# Reshaping an antibody Fv against a plasmid stabilization protein

The target is a plasmid stabilization protein from the Microgenomates group.

Target sequence: MTYQIFYVESVLEDIQRLDNVTKKRLKKKIEIYIKNPLRYASKLISPSLGTYRWRIGNYRVVFDLKDKQVIILKIKHRREIYR

Starting Fv, each chain numbered sequentially: VH: QVQLVQSGAEVKKPGSSVKVSCKASGGTLRNYIVGWVRQAPGQGLEWVGSVLVVLDSTNYARKFQGRVTITADKSSNIAYMELTSLRFEDTAVYYCARSHKYSYGGYSIVSRHAFGVWGQGTTVTVSS VL: QSALTQPPSASGSPGQSVTISCTGTYNDIGRYNFVSWYQQHAGKVPKLMIFEVSRRPSGVPDRFSGSKSGNTASLTVSGLQAEDEADYYCSSFDSSRNELVFGGGTKLTVL

Predicted structure:
Amino acid sequence: MTYQIFYVESVLEDIQRLDNVTKKRLKKKIEIYIKNPLRYASKLISPSLGTYRWRIGNYRVVFDLKDKQVIILKIKHRREIYR
Amino acid sequence: QVQLVQSGAEVKKPGSSVKVSCKASGGTLRNYIVGWVRQAPGQGLEWVGSVLVVLDSTNYARKFQGRVTITADKSSNIAYMELTSLRFEDTAVYYCARSHKYSYGGYSIVSRHAFGVWGQGTTVTVSS
Amino acid sequence: QSALTQPPSASGSPGQSVTISCTGTYNDIGRYNFVSWYQQHAGKVPKLMIFEVSRRPSGVPDRFSGSKSGNTASLTVSGLQAEDEADYYCSSFDSSRNELVFGGGTKLTVL
């Protein structure tokens, strides 16, 4: 089953600042994970940022899951302070 | 307001190729999906393909797979559609379009499947 | 058969309501909420009127509304005005083919 993916605009802005190797890894992993989002996800204990998280290398992708839709809310380096 | 301005009309012979450009002003393409939709004379709208620009993630209608390439140059804010091995039935107006942005729960969302800004169209005529 | 089916024409008098249907399958209309409606005046470019079944972009009058039931989406134009005369296209994402698809279009005439 394939979920449909949506991006918050600020996430797309953050992606453009990543180096090309990281963008390529993100593309490949997102294409895999969207086929079964919960299989690869951790549920966040304190969901102020979102409900679920994927790990992609040193990056964390935070998303909500709603009606067969994956809404990407944040993509941040594991050590990065939010801007 | 964002505007999309496309390259001019083209007259082509069967078997040749065409590359249509789509330049954004007053806004950007890099954080959006750019789609290409065509309309043959007297006919309806037909999706050709799209690109999520920031990830260079393309999706093409199977009808055009192998003949179409959709690209974007983020630095110049221009998207392109190239269609090869042209046939008489490829005669159409080709539109570029940028995905619609809307509010959801305090966030700004870029739609994957709805196009809110359209270029003026580029007429491509394939004739001998 | 991925094409969405619309009536080729519809008509109404000023002030009336007209509903245009868009029928597909579970995989393009029923399963997800990706239906959009576009208005195209003769010789002009398409304009997004409705997206995600029932959402209206800023600047589109509230007399344009969208809905769906099962595998059929509907665009309703209430308080019909002369400028509503145009071609109307539905679109949706066909999840089985991973393609965006359009209906054949409906020519709306204002009598």

All structures and binding outcomes here are computed predictions, with no experiment behind them.

## CDR-L1 and the heavy-chain rim

Round 1 pairs light Arg31Ser with light Phe34Thr, and binding is expected to stay about level with the starting design, our template. In CDR-L1, Arg31 only grazes target Met1, and serine instead grazes target Lys68. Phe34 rests against target Gln4 and Phe6, where the smaller threonine makes no lasting contact. Either that packing is dispensable here or the serine offsets its loss. Neither mutation is kept.

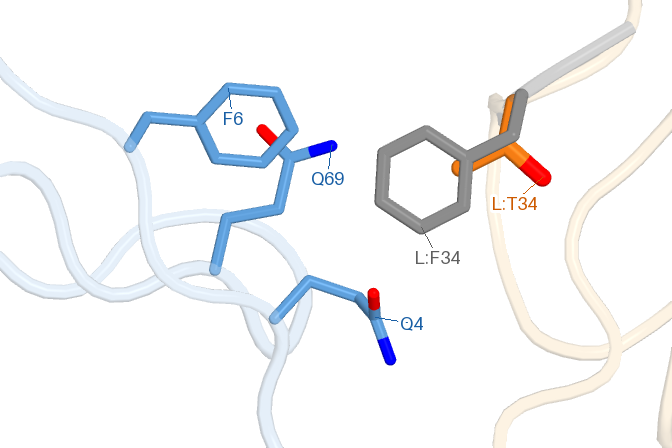
Light Phe34Thr near target Gln4, Phe6 and Gln69, with the old side chain gray, the new one orange and target residues blue. Dashes in these pictures mark polar contacts in a single prediction; the text goes by what most predictions agree on, which may be fewer bonds.

Round 2, light Tyr32Leu, makes for a worse predicted binder. The tyrosine hydrogen-bonds to the backbone of target Thr2 and lies against target Gln4 and Lys68. With leucine, the complex cannot be placed reliably. Leucine has neither the flat ring nor the hydroxyl, and this polar patch probably uses one or both.

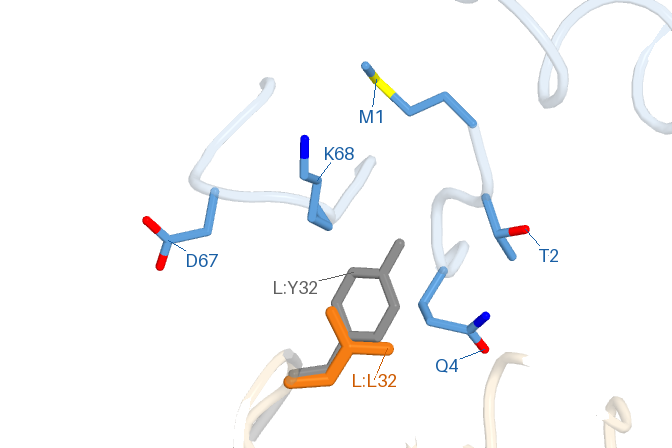
Light Tyr32Leu with target Met1, Thr2, Gln4, Asp67 and Lys68.

If round 3's heavy Arg30Ser and light Phe34Tyr are engineered in, the target is predicted to find the Fv a looser partner. In the template, Arg30 of CDR-H1 leans on target Gln16 and hydrogen-bonds to it, while Phe34 covers target Gln4 and Phe6. The variant has no dependable pose, so the contacts cannot say which mutation is responsible.

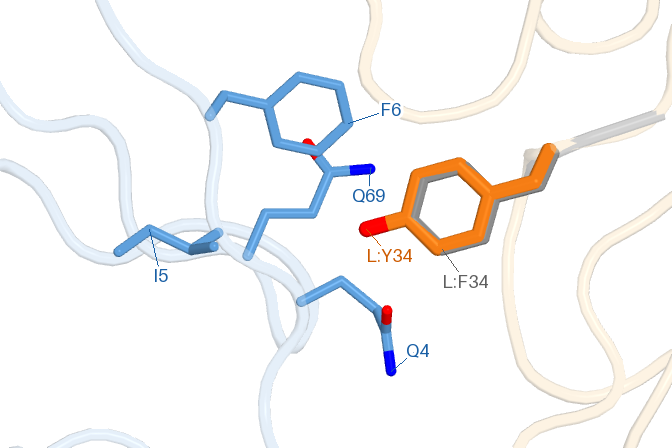
Light Phe34Tyr, laid onto the earlier design's pose, with target Gln4, Ile5, Phe6 and Gln69.

Round 4 brings heavy Arg30Asn and heavy Asp56Glu, which would probably leave binding much as it is. Asparagine still touches target Gln16, though without the hydrogen bond. In CDR-H2, glutamate keeps aspartate's backbone hydrogen bond with target Lys27, as one might expect when the side chain is merely lengthened. Elsewhere, heavy Ile109 slips off target Phe6. The starting design remains the template.

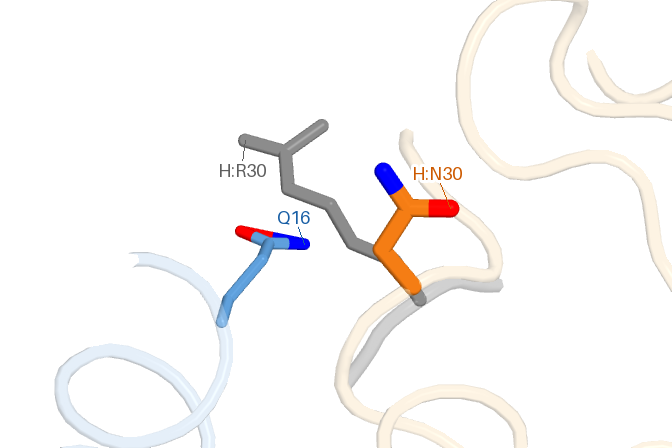
Heavy Arg30Asn beside target Gln16.

## CDR-H3 and neighboring loops

Round 5 introduces heavy Tyr104Arg and heavy Tyr107Arg, both in CDR-H3, and binding is expected to increase. Tyr104 hydrogen-bonds to target Lys66 and sits against target Ile71; arginine exchanges these for a hydrogen bond to target Gln69. At 107, arginine preserves the tyrosine's packing with target Val8 and Leu73 and adds a salt bridge to target Asp64. Its long stem can cover a hydrophobic surface while its charged tip reaches an acid, a plausible source of the gain, although the credit belongs to the pair. This variant becomes the template.

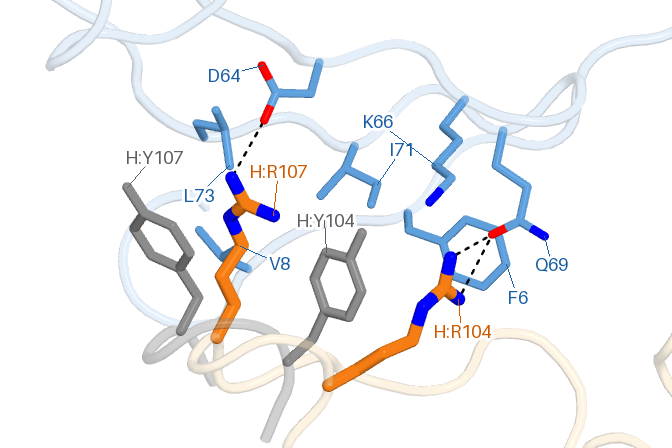
Heavy Tyr104Arg and Tyr107Arg among target Phe6, Val8, Asp64, Lys66, Gln69, Ile71 and Leu73.

Round 6, heavy Arg104Leu, makes for a much worse binder in the model. Arginine hydrogen-bonds to target Gln69, and with leucine no trustworthy pose emerges. Both tyrosine and arginine offer a polar tip on a long side chain, so I infer that this position needs reach and hydrogen bonding more than hydrophobic bulk.

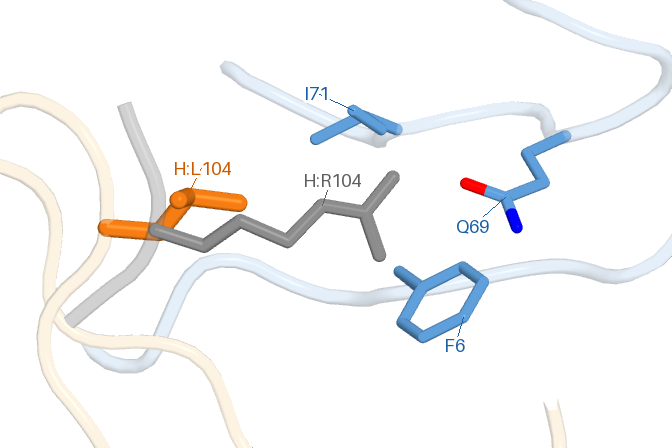
Heavy Arg104Leu near target Phe6, Gln69 and Ile71.

With heavy Lys101Arg and light Phe34Tyr in round 7, the target is predicted to find the Fv a looser partner. Arginine reproduces the lysine's packing and salt bridge with target Glu9. The tyrosine adds a hydrogen bond to target Gln4 but leaves target Phe6. Heavy Leu52 also loses target Tyr7, while light Arg31 no longer sits near the like charge of target Lys68. Phe34Tyr has now appeared in two losing pairs, which casts suspicion on it without isolating it.

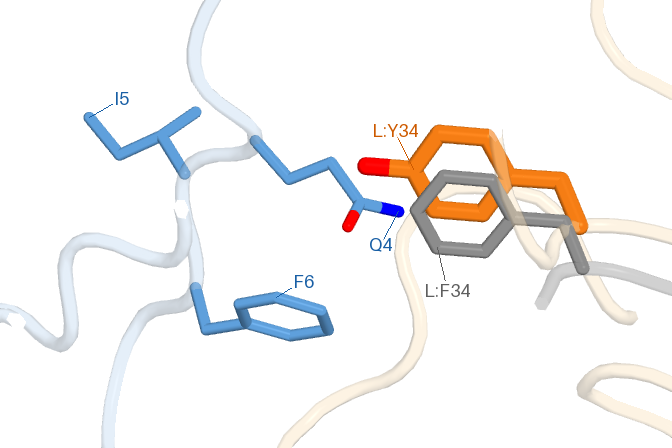
Light Phe34Tyr with target Gln4, Ile5 and Phe6.

Round 8 combines heavy Lys101Arg with heavy Ile109Val, and binding would probably be compromised. Position 101 again holds its salt bridge with target Glu9. Ile109 nestles against target Phe6 and Val8, whereas valine, a carbon shorter, only brushes target Tyr7 and Val8. Next door, heavy Val110 loses its main-chain hydrogen bond with target Tyr7. The loop seems less snug against the target's strand, but either mutation could be the cause.

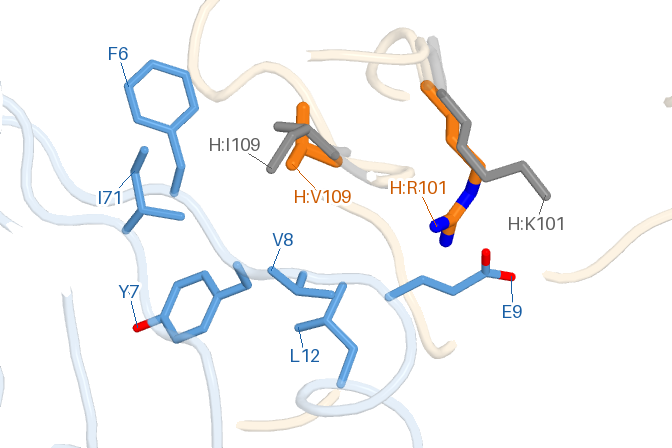
Heavy Ile109Val and Lys101Arg with target Phe6, Tyr7, Val8, Glu9, Leu12 and Ile71.

In round 9, with heavy Arg104Asn and heavy Arg107Gly, binding is expected to fall sharply. The template's arginines supply the hydrogen bond to target Gln69, the packing with target Val8 and Leu73, and the salt bridge to target Asp64. The variant finds no settled pose. Asparagine is polar but may be too short, and glycine removes a side chain altogether while making the loop more flexible.

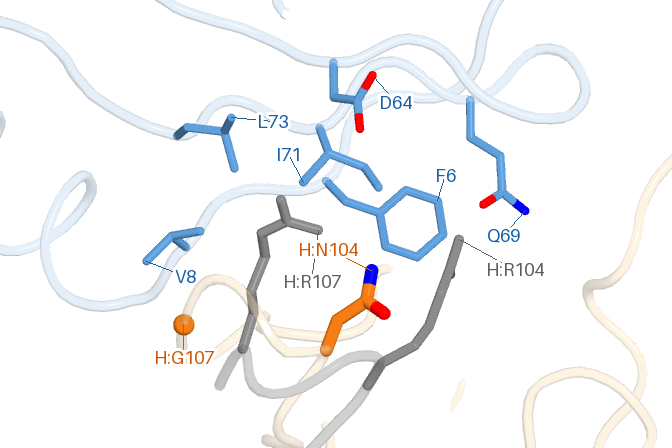
Heavy Arg104Asn and Arg107Gly with target Phe6, Val8, Asp64, Gln69, Ile71 and Leu73.

Round 10's heavy Val54Leu and heavy Ser57Arg, both in CDR-H2, make for a far worse predicted binder. Val54 fits against Ile15 and Gln16 on a target helix, and Ser57 just skims target Lys27. The variant's placement is too uncertain to yield contacts. Leucine may crowd the helix, or arginine may be repelled by the lysine.

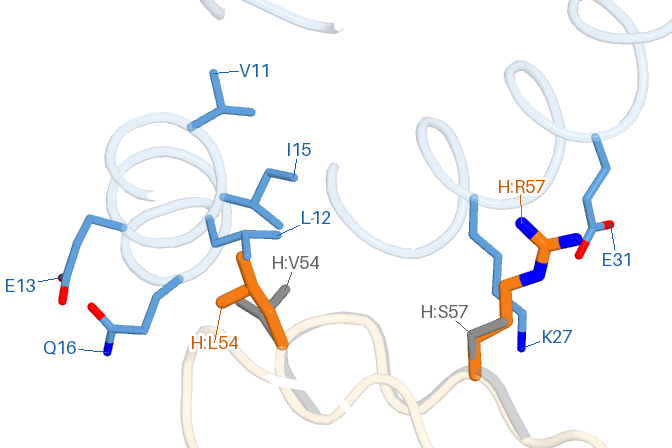
Heavy Val54Leu and Ser57Arg, laid onto the earlier design's pose, with target Val11, Leu12, Glu13, Ile15, Gln16, Lys27 and Glu31.

If heavy Lys101Arg and heavy Arg104Pro go in, as in round 11, the target is predicted to find the Fv a much looser partner. Lys101 pairs with target Glu9 and Arg104 with target Gln69 in the template, but the variant cannot be positioned with confidence. Proline constrains the backbone and has no hydrogen-bond donor. It is the likelier culprit, since the other variants carrying Arg101 kept a defined pose. The round 5 template stands.

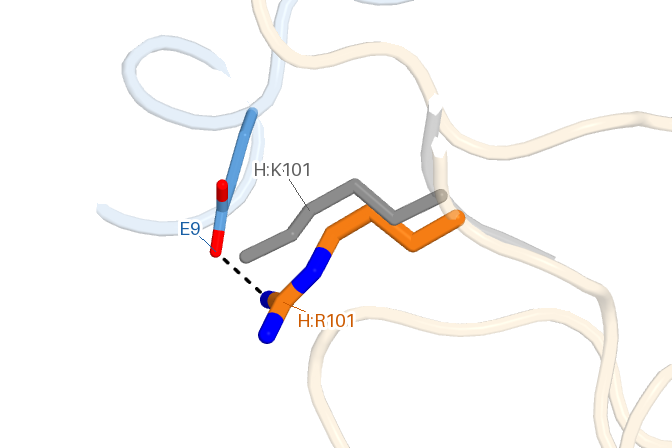
Heavy Lys101Arg beside target Glu9.

## CDR-L1, CDR-H1 and the target's strands

Round 12 is light Arg31Ala, and binding would probably be greatly improved. In the template, Arg31 puts its positive charge close to target Lys68. Alanine removes that charge and forms a backbone hydrogen bond with the same lysine, and heavy His113 gains a hydrogen bond to target Gln4. Relieving the repulsion appears to let this edge settle. Serine also removed the charge in round 1, where Phe34Thr may have masked a benefit. Ala31 joins the template.

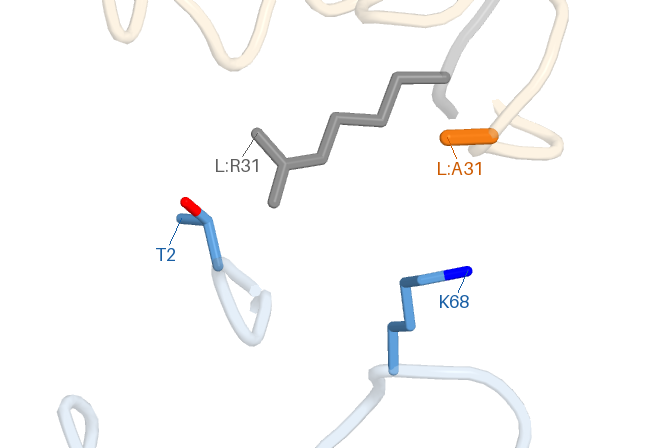
Light Arg31Ala with target Thr2 and Lys68.

Round 13 joins heavy Arg30Ser to heavy Ile109Val, and binding is expected to increase. Arg30 by now only leans on target Gln16, whereas serine hydrogen-bonds to it. Val109 keeps target Val8 but gives up target Phe6, and heavy Val110 again loses its main-chain bond with target Tyr7. The serine's bond is the visible gain, yet the contacts explain the result only partly. Each mutation lost earlier with another partner on another template, so context evidently matters. Both are carried forward.

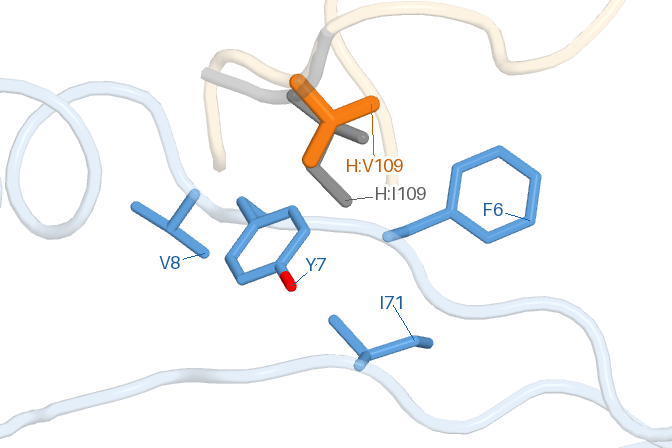
Heavy Ile109Val with target Phe6, Tyr7, Val8 and Ile71.

Round 14, heavy Ser108Asn with light Phe34Trp, makes for a much worse predicted binder. Asn108 retains the main-chain hydrogen bond with target Glu9 but loses the additional one that serine makes. Phe34 now touches target Gln4, Phe6 and Gln69; tryptophan hydrogen-bonds to Gln4 and keeps Phe6 but leaves Gln69. Light Tyr32 and Ser95 pick up packing with target Gln4 and Thr2, respectively. However, heavy Arg112 loses target Phe6 and its bond to the target's Ile5 backbone, and heavy His113 loses its bond to Gln4. The larger ring may displace CDR-H3, though the asparagine could cost as much.

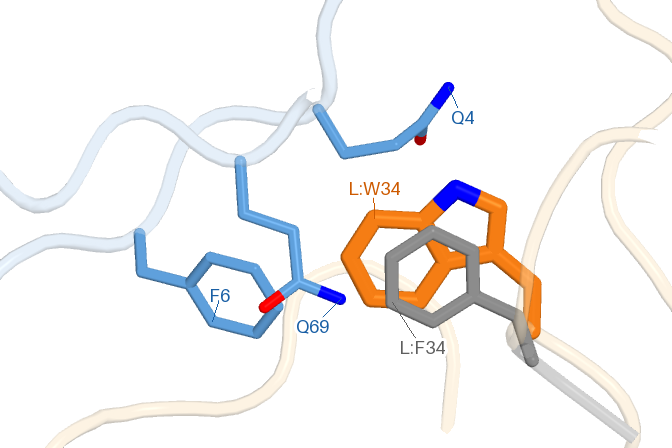
Light Phe34Trp with target Gln4, Phe6 and Gln69.

With light Phe34Glu alone in round 15, the target is predicted to find the Fv a far looser partner. Glutamate hydrogen-bonds to target Gln4 but abandons target Phe6 and Gln69. Although light Tyr32 gains contact with Gln4, the bonds from heavy His113 to Gln4 and from light Ala31 to target Lys68 disappear, and light Phe93 leaves target Thr2. A carboxylate is probably a poor neighbor for the target's aromatic ring, and its new hydrogen bond does not repay the disruption.

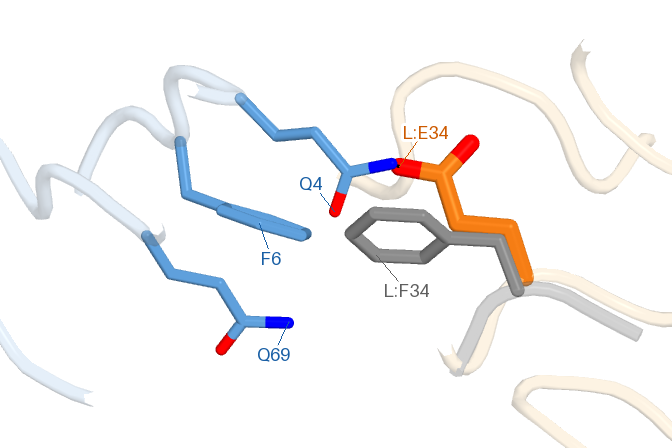
Light Phe34Glu with target Gln4, Phe6 and Gln69.

## CDR-H2 and the light-chain aromatics

Round 16 makes heavy Leu55Phe and light Phe93Tyr, and binding would probably be compromised. Leu55 touches target Ile15 and Lys23. Phenylalanine spreads over target Tyr7, Ile15, Leu26, Lys27 and Ile30 and makes a backbone hydrogen bond with Lys27, but heavy Leu52 loses Tyr7 and heavy Asp56 loses its own Lys27 bond. In CDR-L3, Phe93 lies against target Thr2 and Gln4, while tyrosine scarcely reaches Gln4. Heavy Ser30 and Tyr32 gain bonds to target Gln16 and Glu9, respectively, and heavy Val109 shifts from target Val8 to Phe6. The larger residue at 55 seems partly to take over its neighbors' contacts, though the loss could equally come from 93.

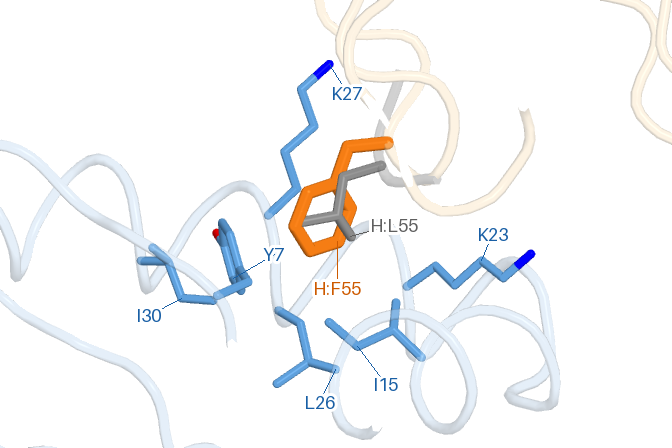
Heavy Leu55Phe among target Tyr7, Ile15, Lys23, Leu26, Lys27 and Ile30.

In round 17, with heavy Val54Tyr and light Tyr32Ile, binding is expected to drop steeply. Tyr54 keeps target Gln16 but trades target Ile15 for Leu12. Ile32 still touches target Thr2, without the tyrosine's hydrogen bond or its contact with target Lys68. Heavy Ser30 and Asp56 lose their hydrogen bonds to target Gln16 and Lys27, and heavy Leu52 leaves target Tyr7. New contacts from heavy Asp56 (a salt bridge), Ser57 and Arg104 to target Lys23, Lys27 and Phe6, respectively, do not compensate. Either mutation could be costly, as each echoes an earlier loss, one by enlarging heavy 54 and the other by making light 32 aliphatic.

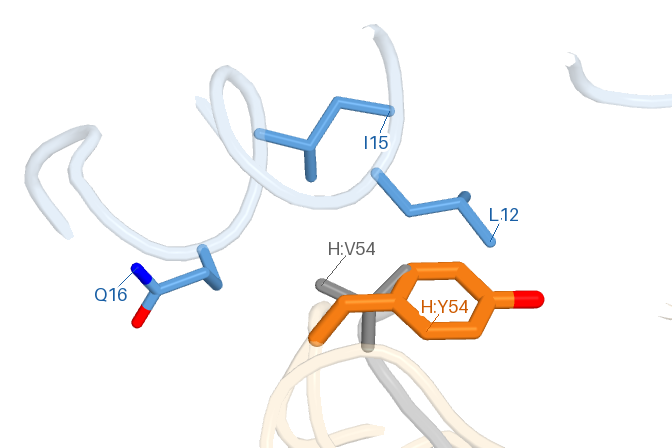
Heavy Val54Tyr with target Leu12, Ile15 and Gln16.

## What the target asks of a binder

The best design is the round 13 template, carrying heavy Arg30Ser, Tyr104Arg, Tyr107Arg and Ile109Val, plus light Arg31Ala. Its modelled interface is confident, and it is predicted to bind far better than the starting Fv.

Final Fv: VH: QVQLVQSGAEVKKPGSSVKVSCKASGGTLSNYIVGWVRQAPGQGLEWVGSVLVVLDSTNYARKFQGRVTITADKSSNIAYMELTSLRFEDTAVYYCARSHKYSRGGRSVVSRHAFGVWGQGTTVTVSS VL: QSALTQPPSASGSPGQSVTISCTGTYNDIGAYNFVSWYQQHAGKVPKLMIFEVSRRPSGVPDRFSGSKSGNTASLTVSGLQAEDEADYYCSSFDSSRNELVFGGGTKLTVL

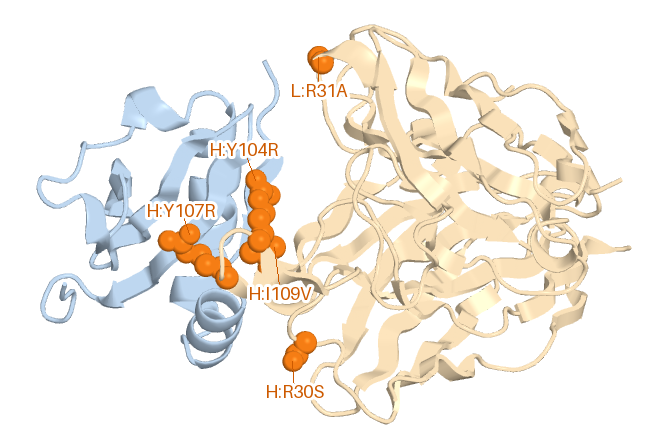
The whole final complex, with the target pale blue, the binder pale orange and side chains that differ from the start as orange spheres.

In heavy CDR-H3, the predictions favor a long hydrogen-bonding residue at 104, with arginine reaching target Gln69, and a long side chain at 107 covering target Val8 and Leu73. Arg107's salt bridge to target Asp64 is absent from the final model, so that packing is the more consistent feature. Heavy Lys101 and Ser108 hold target Glu9, valine suffices at heavy 109 in this setting, and heavy Arg112 and His113 engage the target strand from Gln4 to Phe6.

On the light chain, they favor a small, uncharged residue at 31 beside target Lys68, tyrosine at 32 to bond with the target's Thr2 backbone, and phenylalanine at 34 and 93 around target Gln4. Against the target's helices, they favor heavy Ser30 at Gln16 and the modest aliphatics heavy Val54 and Leu55 at Ile15, although the evidence there comes only from paired mutations.

The things to avoid are a positive charge at light 31, an aliphatic residue at light 32, an acid at light 34 and a short or nonpolar residue at heavy 104. Less certainly, the predictions disfavor extra bulk in CDR-H2 or at light 34, and arginine at heavy 101. New contacts made by a mutation count for little when its neighbors lose theirs.